# Reviewing minibinder designs against a MoaF-like protein

The target is a MoaF-like domain-containing protein from Bacteroidales.

Target sequence: MKYRNKVINRFSFLSVALLILASCTNKTETEKAEQVNSPASKNYSLEGTSISVTYPEMQAEIVYTSDSTLHWKTTLENNNVAEGDESISYKQVGDSLFFVNWIEKDGVTVSQAVDFKKKTVTVFLSTHDENSNRGQRASAFFEGKLKLNN

Starting binder sequence: MSRAENEKVRVIIILDGGGEERAAIVQVPASELLSYVEEFKKKLEESGKPVELKLIVTAGGSSSRLSVTVKSPDELDRLVEAVMAFLRRRREEQ

Here is the predicted structure of the unmutated complex.
């Protein structure tokens, strides 16, 4: 959907500038090509979004249920399922990119880079591991492909 | 007793093989944990890939935790031994 209807009338097209100068017509800037590309576009919203993510070892379904919560569910080939509700913190760190962070009730810590244009979710996961010489933490860094759900 | 055996445990598997890390999170009934780990071990043996694997299991609280690392496929029997010891400790705590 086109949500940049609060339109910046001054497109940085050289032709448009010339047309405005030479023309008394109200040439509504013919929005050509890719309206989606403004560097400052903030058309994506995390809240209320539902995604499916295919990771190498599992499938995940995630709903960002509010501005500070999500629900997740993971599925493996043998139908084993885990799920949870989490309190999250996030920031939009790019036009289509969100950095989402949470700590689960057993101490699993998750950071996600959710990129709606690249359709990827990159994850850093950390959990307690008493045998680790890195502060008794183990971690994994992996990526999945996301699909928006309806 | 049977309630405790039907209680689900959270299983986190972290794989590091060939420079690529992967993870899975699943819940299984404690009574099925051994079977689950045996199936997973078999899949790893069949893949033939060298892999470091961490198995982390939590149940109810931090005191009910298993963490075991195997660094090669020939160590995978240690996974089964660690799970059996974990399940025995849980039963003795009842």
């Amino acid at each position: 959907m086109k949500y940049r209807n609060k339109v910046i009338n001054r497109f940085s097209f050289l032709s448009v500038a010339l047309l405005i100068l030479a023309s008394c017509t109200n040439k509504t800037e013919t929005e050509k090509a890719e309206q989606v590309n403004s560097p400052a576009s903030k058309n994506y919203s995390l809240e209320g979004t539902s995604i499916s993510v295919t990771y190498p070892e599992m499938q995940a379904e995630i709903v960002y249920t509010s501005d500070s919560t999500l629900h997740w569910k993971t599925t493996l080939e043998n139908n084993n399922v885990a799920e949870g509700d989490e309190s999250i913190s996030y920031k939009q760190v790019g036009d289509s990119l969100f950095f989402v962070n949470w700590i689960e009730k057993d101490g699993v810590t998750v950071s996600q880079a959710v990129d709606f244009k690249k359709k990827t979710v990159t994850v850093f996961l950390s959990t307690h591991d008493e045998n680790s010489n890195r502060g008794q933490r183990a971690s994994a860094f992996f990526e999945g492909k996301l699909k928006l759900n309806n | 007793m049977s309630r405790a055996e039907n209680e689900k445990v959270r299983v986190i598997i972290i794989l590091d093989g060939g420079g690529e890390e992967r993870a899975a999170i699943v819940q299984v009934p404690a009574s099925e944990l051994l079977s689950y780990v045996e199936e997973f071990k078999k899949k790893l043996e069949e893949s033939g890939k060298p892999v470091e694997l961490k198995l982390i299991v939590t149940a109810g609280g931090s005191s009910s935790r298993l963490s075991v690392t195997v660094k090669s496929p020939d160590e995978l029997d240690r996974l089964v031994e660690a799970v059996m010891a974990f399940l025995r400790r849980r039963r003795e705590e009842q």

Every structure and binding outcome here comes from computational prediction rather than experiment.

## Design 1: I14S

I14, on the binder's first strand, packs against the target's A140. Predicted engagement of the target wanes sharply with I14S, and the variant cannot be placed reliably on the target. Serine is small and polar, so it probably gives up nonpolar packing that helps seat this strand. The starting design remains the current lead.

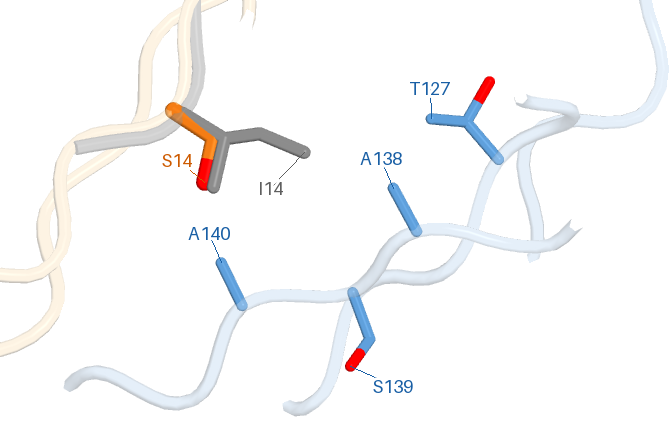
I14S overlaid on the earlier pose near the target's T127, A138, S139 and A140, with the old side chain gray, the new one orange and target residues blue. In every panel, a dashed line is a polar contact in that particular model; the text follows the consensus of the predictions, so the two can differ.

## Design 2: V28H and R65L

V28, on the second strand, grazes the target's N80. R65, on the fourth, hydrogen bonds to the backbone of target D106 and rests against H128. The pair is a large predicted regression from the current lead, with no dependable binding pose. Leucine cannot make arginine's side-chain hydrogen bond, which is a plausible cause, though V28H could also be responsible. Neither replacement is kept.

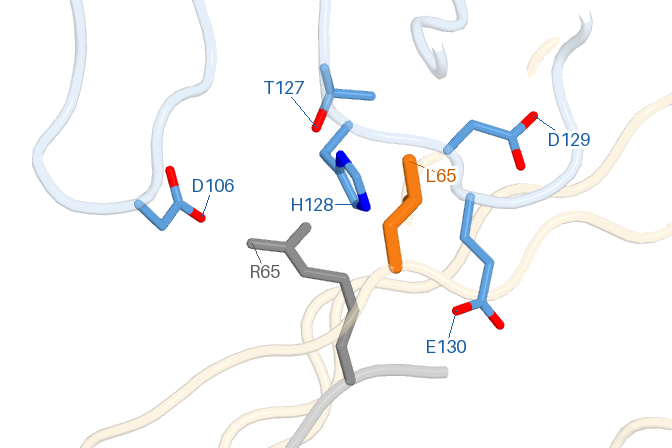
R65L overlaid on the earlier pose near the target's D106 and T127 through E130.

## Design 3: E21Q and S31G

E21, on the second strand, lies against the target's A140 and hydrogen bonds to the F141 backbone. S31, in the second helix, has no lasting target contact. With both replacements, predicted affinity increases, and this design becomes the current lead.

Q21 keeps the same contacts and G31 adds none, so the contacts do not explain the gain. A neutral amide may be easier to bury than a carboxylate on this generally acidic surface, but its effect cannot be separated from that of S31G.

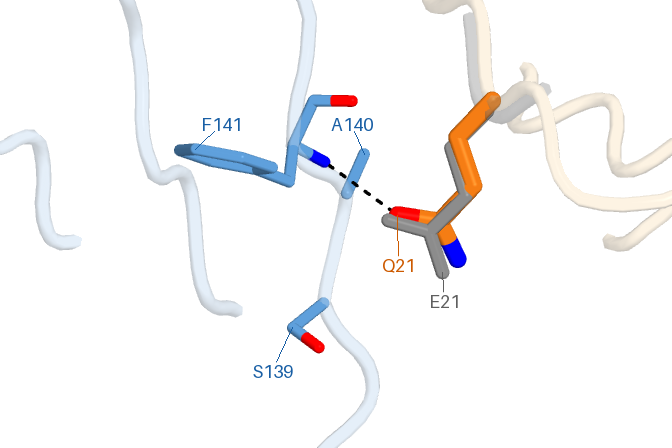
E21Q beside the target's S139, A140 and F141.

## Design 4: V26A

V26, on the second strand, packs against the target's L76 and N80. When V26A is introduced into the current lead, predicted binding improves, and the replacement is carried forward.

A26 only brushes N80 and A82, while the binder's neighboring I25 gains contact with target M58. The smaller side chain probably lets the strand settle more favorably, so trimming one contact can make room for another.

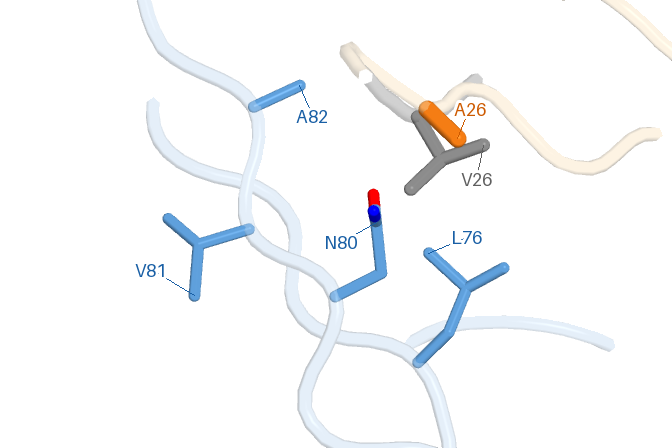
V26A beside the target's L76, N80, V81 and A82.

## Design 5: K54E and S67N

K54, on the third strand, forms a salt bridge with the target's D129 and packs against A138. S67, on the fourth, hydrogen bonds to D129 and makes a backbone hydrogen bond with N131. This variant's predicted affinity sinks far below that of the current lead, and it is dropped.

E54 puts a negative charge next to D129, while N67 keeps the bond to D129 but loses the one to N131. Turning an attraction into a repulsion is the likeliest cause, although S67N may contribute.

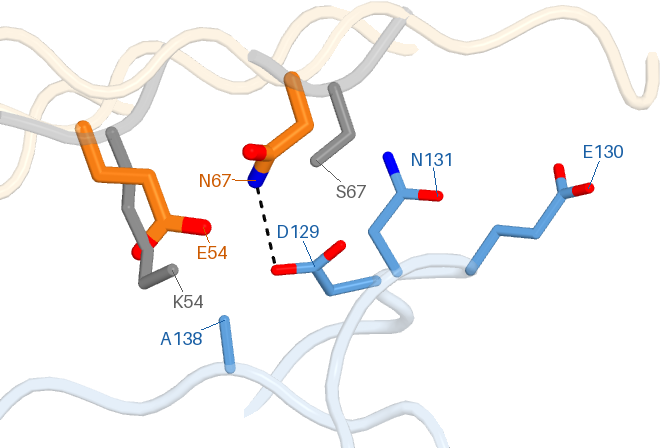
K54E and S67N near the target's D129, E130, N131 and A138.

## Design 6: R10K and I14L

On the first strand, R10 forms salt bridges with the target's E104 and D106, and I14 rests against A140. According to the model, the pair likely enhances binding, making this the current lead.

K10 preserves the salt bridges, L14 packs against A138 and S139, and the binder's I56 gains contact with target D129. Both replacements keep the old chemistry in a new shape, which may refine the fit, but neither can be credited alone. Together with I14S, this suggests that position 14 needs nonpolar bulk.

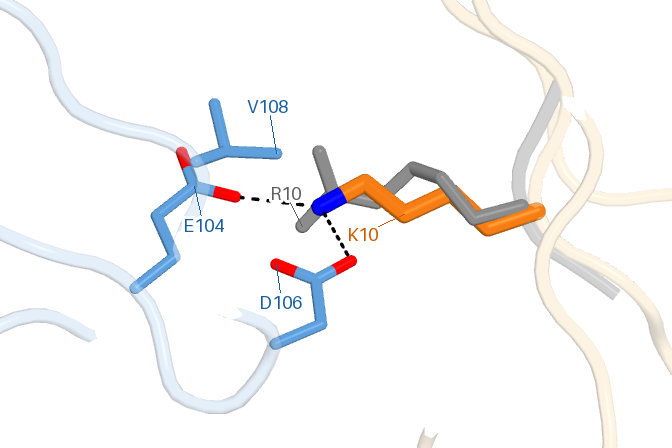
R10K beside the target's E104, D106 and V108.

## Design 7: K54H

K54 still pairs with the target's D129 and lies against A138. Predicted engagement of the target falls steeply with K54H, so the current lead stands.

H54 offers D129 a hydrogen bond in place of the salt bridge and no longer packs on A138. The binder's I56 and S67 also lose contacts with D129, and I25 loses its backbone bond to target T74. The shorter, mostly neutral histidine appears to anchor this design less securely.

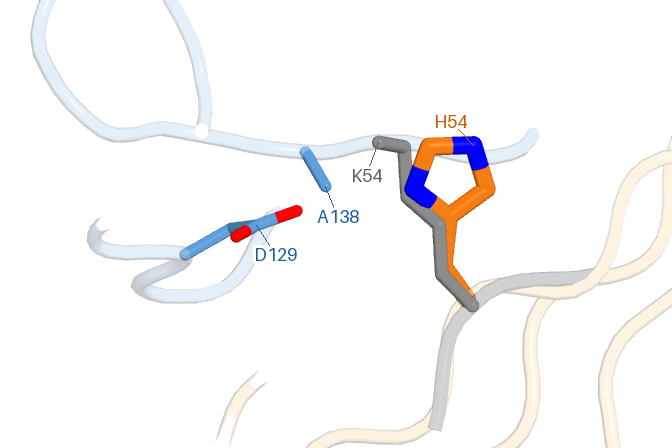
K54H beside the target's D129 and A138.

## Design 8: V28M and Y36F

V28 makes only glancing contact with the target's N80, and Y36, in the second helix, packs against L76. The pair is a predicted improvement on the current lead and takes its place.

M28 and F36 keep those same contacts. Elsewhere, binder I12 now meets target V108, A24 meets L76, and I25 meets W72. Removing tyrosine's hydroxyl may suit the nonpolar L76, or methionine may adjust the strand's packing. Either could produce the wider hydrophobic contact.

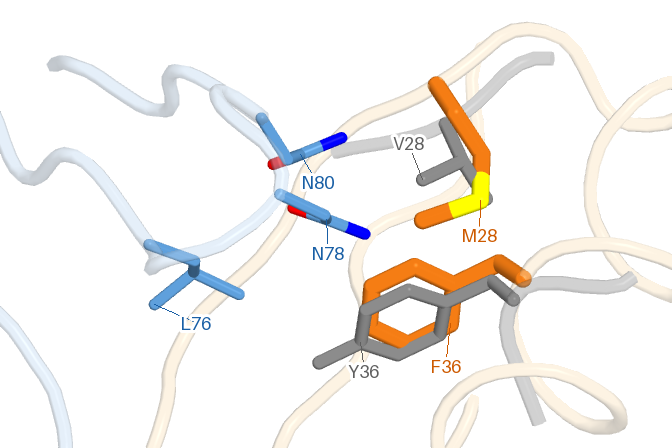
Y36F and V28M near the target's L76, N78 and N80.

## Design 9: E52K and I56S

On the third strand, E52 has no persistent target contact, while I56 packs against the target's T127 and D129. With these replacements, affinity is expected to stay about where it is, and neither is adopted.

K52 makes no steady contact either, S56 just skims T127 and H128, and the binder's S67 loses its hydrogen bonds to target D129 and N131. Those bonds and the bulk at position 56 seem dispensable here, unless E52K offsets their loss.

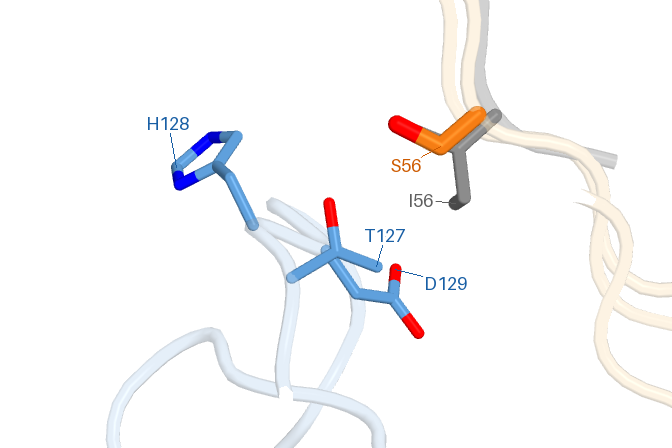
I56S beside the target's T127, H128 and D129.

## Design 10: A26E and F36V

A26 sits lightly against the target's L76, N80 and A82, and F36 packs against L76. When both replacements enter the current lead, predicted binding is greatly weakened, and no reliable pose emerges.

Glutamate brings bulk and charge to a site where shrinking valine helped, while valine at position 36 may be too short to cover L76. Either could upset the interface, and both are discarded.

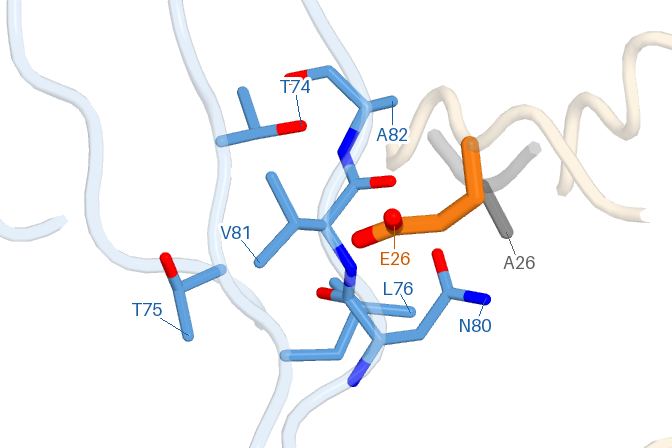
A26E overlaid on the earlier pose near the target's T74 through L76 and N80 through A82.

## Design 11: R3P

R3, in the first helix, has no sustained contact with the target. The R3P variant's predicted affinity stays roughly level with the current lead, which is retained. P3 also stays off the interface, and proline is probably tolerated this close to the start of a helix.

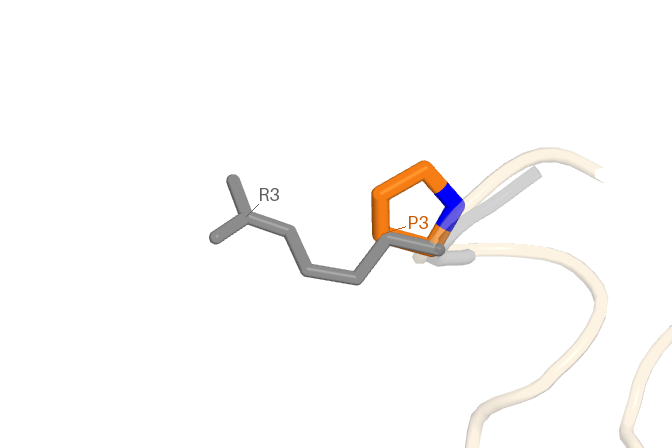
R3P, with no target residue near enough to show.

## Design 12: S35G and P73K

S35 in the second helix and P73 in the third both lack steady target contacts. The model suggests that replacing them has little effect on binding. Neither G35 nor K73 picks up a contact, which likely explains the flat result, and the current lead stays.

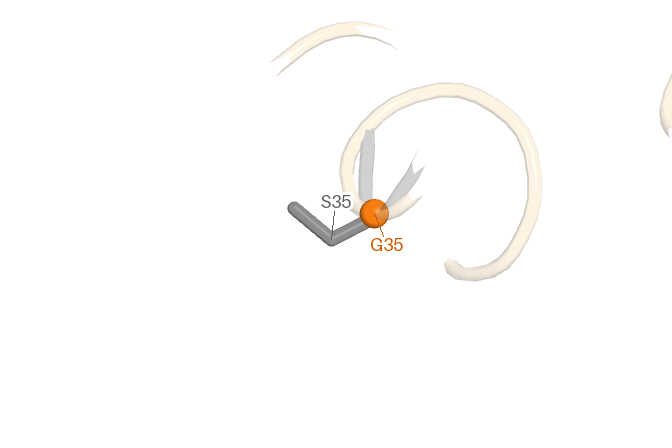
S35G, with no target residue in range.

## Design 13: K54H and S63G

K54 holds its salt bridge to the target's D129 and its packing on A138, while S63, on the fourth strand, makes no regular target contact. Predicted engagement persists essentially unchanged, and the pair is not carried forward.

H54 hydrogen bonds to D129 and this time retains A138, binder L14 gains contact with target A140, and G63 stays clear. The contrast with design 7 suggests that histidine's cost depends on its surroundings. S63G, the intervening V28M and Y36F, or variability in the prediction could account for the difference.

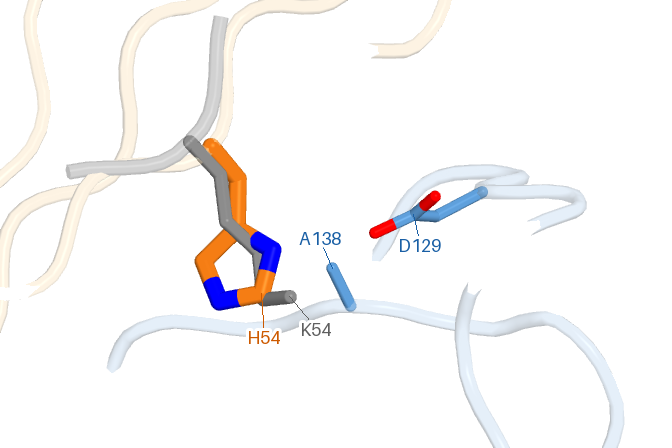
K54H near the target's D129 and A138.

## Design 14: I56D and T69S

I56 packs against the target's T127 and D129, and T69, on the fourth strand, has no stable contact. The predicted result is no real change from the current lead, which stays in place.

D56 packs against T127 and hydrogen bonds to it, and S69 grazes D129. Binder I12 gains contact with T127, while S67 trades its bonds to D129 and N131 for packing on target E130. Gains and losses may simply cancel.

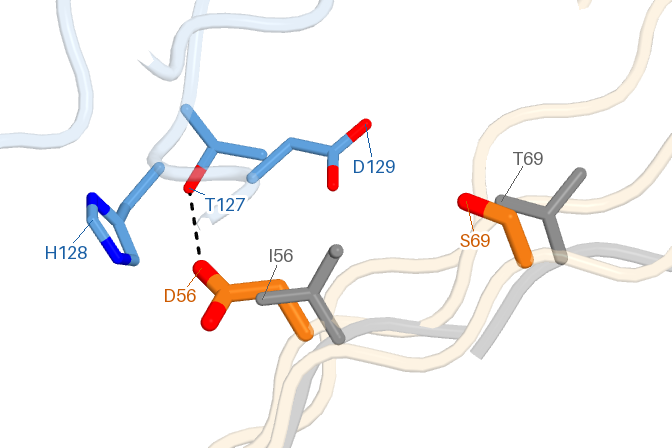
I56D and T69S near the target's T127, H128 and D129.

## Design 15: A24L and I56D

A24, on the second strand, touches the target's L76, and I56 rests against T127 and D129. With this pair, predicted affinity holds about steady, and neither replacement is kept.

L24 reaches target E57 as well as L76, but binder I25 loses M58. D56 again hydrogen bonds to T127, and S67 exchanges its earlier bonds for one to the target's E130 backbone. The interface seems to rearrange without a net benefit.

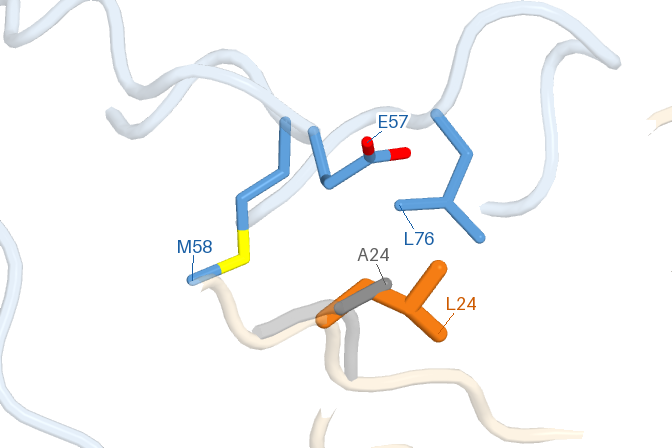
A24L beside the target's E57, M58 and L76.

## The resulting binder

Design 8 is the best overall, carrying R10K, I14L, E21Q, V26A, V28M, S31G and Y36F. Its interface is modelled with confidence, and its predicted binding is far better than the starting design's.

Final binder sequence: MSRAENEKVKVIILLDGGGEQRAAIAQMPAGELLSFVEEFKKKLEESGKPVELKLIVTAGGSSSRLSVTVKSPDELDRLVEAVMAFLRRRREEQ

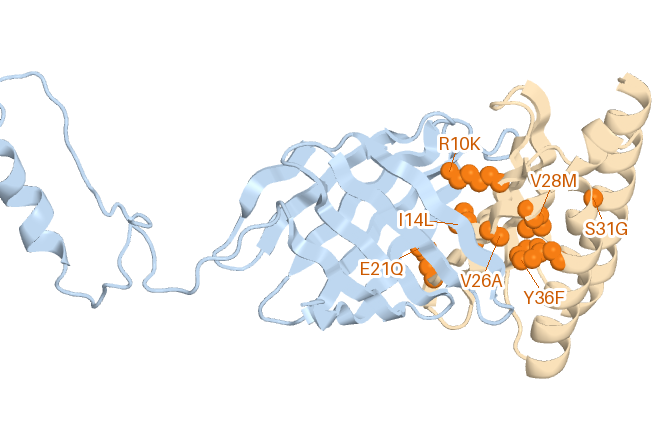
The final complex, with the target pale blue, the binder pale orange and side chains that differ from the start shown as orange spheres.

## What this target wants from a binder

The predictions favor nonpolar packing along the target's strands. Binder position 14 suits leucine or isoleucine against A138 through A140, I12 covers V108, A23 meets F142, and I25 covers M58 and W72. Near target L76, the favored arrangement is a small alanine at binder position 26 and an aromatic ring at 36. Glutamine at 21 keeps a hydrogen bond to the F141 backbone without a charge.

The models also favor positive side chains facing the target's acidic groups: binder K10 at E104 and D106, and K54 at D129. R65 bonds to the D106 backbone and is worth preserving. Binder R22 pairs with target E57, and K43 with E57 and E77, though neither was varied.

The predictions argue against serine at binder position 14 and make histidine at 54 a gamble. Glutamate at 26 or 54, histidine at 28, valine at 36, leucine at 65 and asparagine at 67 each belong to a pair that fares much worse, so their individual costs are uncertain. Position 56 accepts nonpolar, polar or acidic side chains, and the replacements tried at 3, 35 and 73 bring no predicted gain.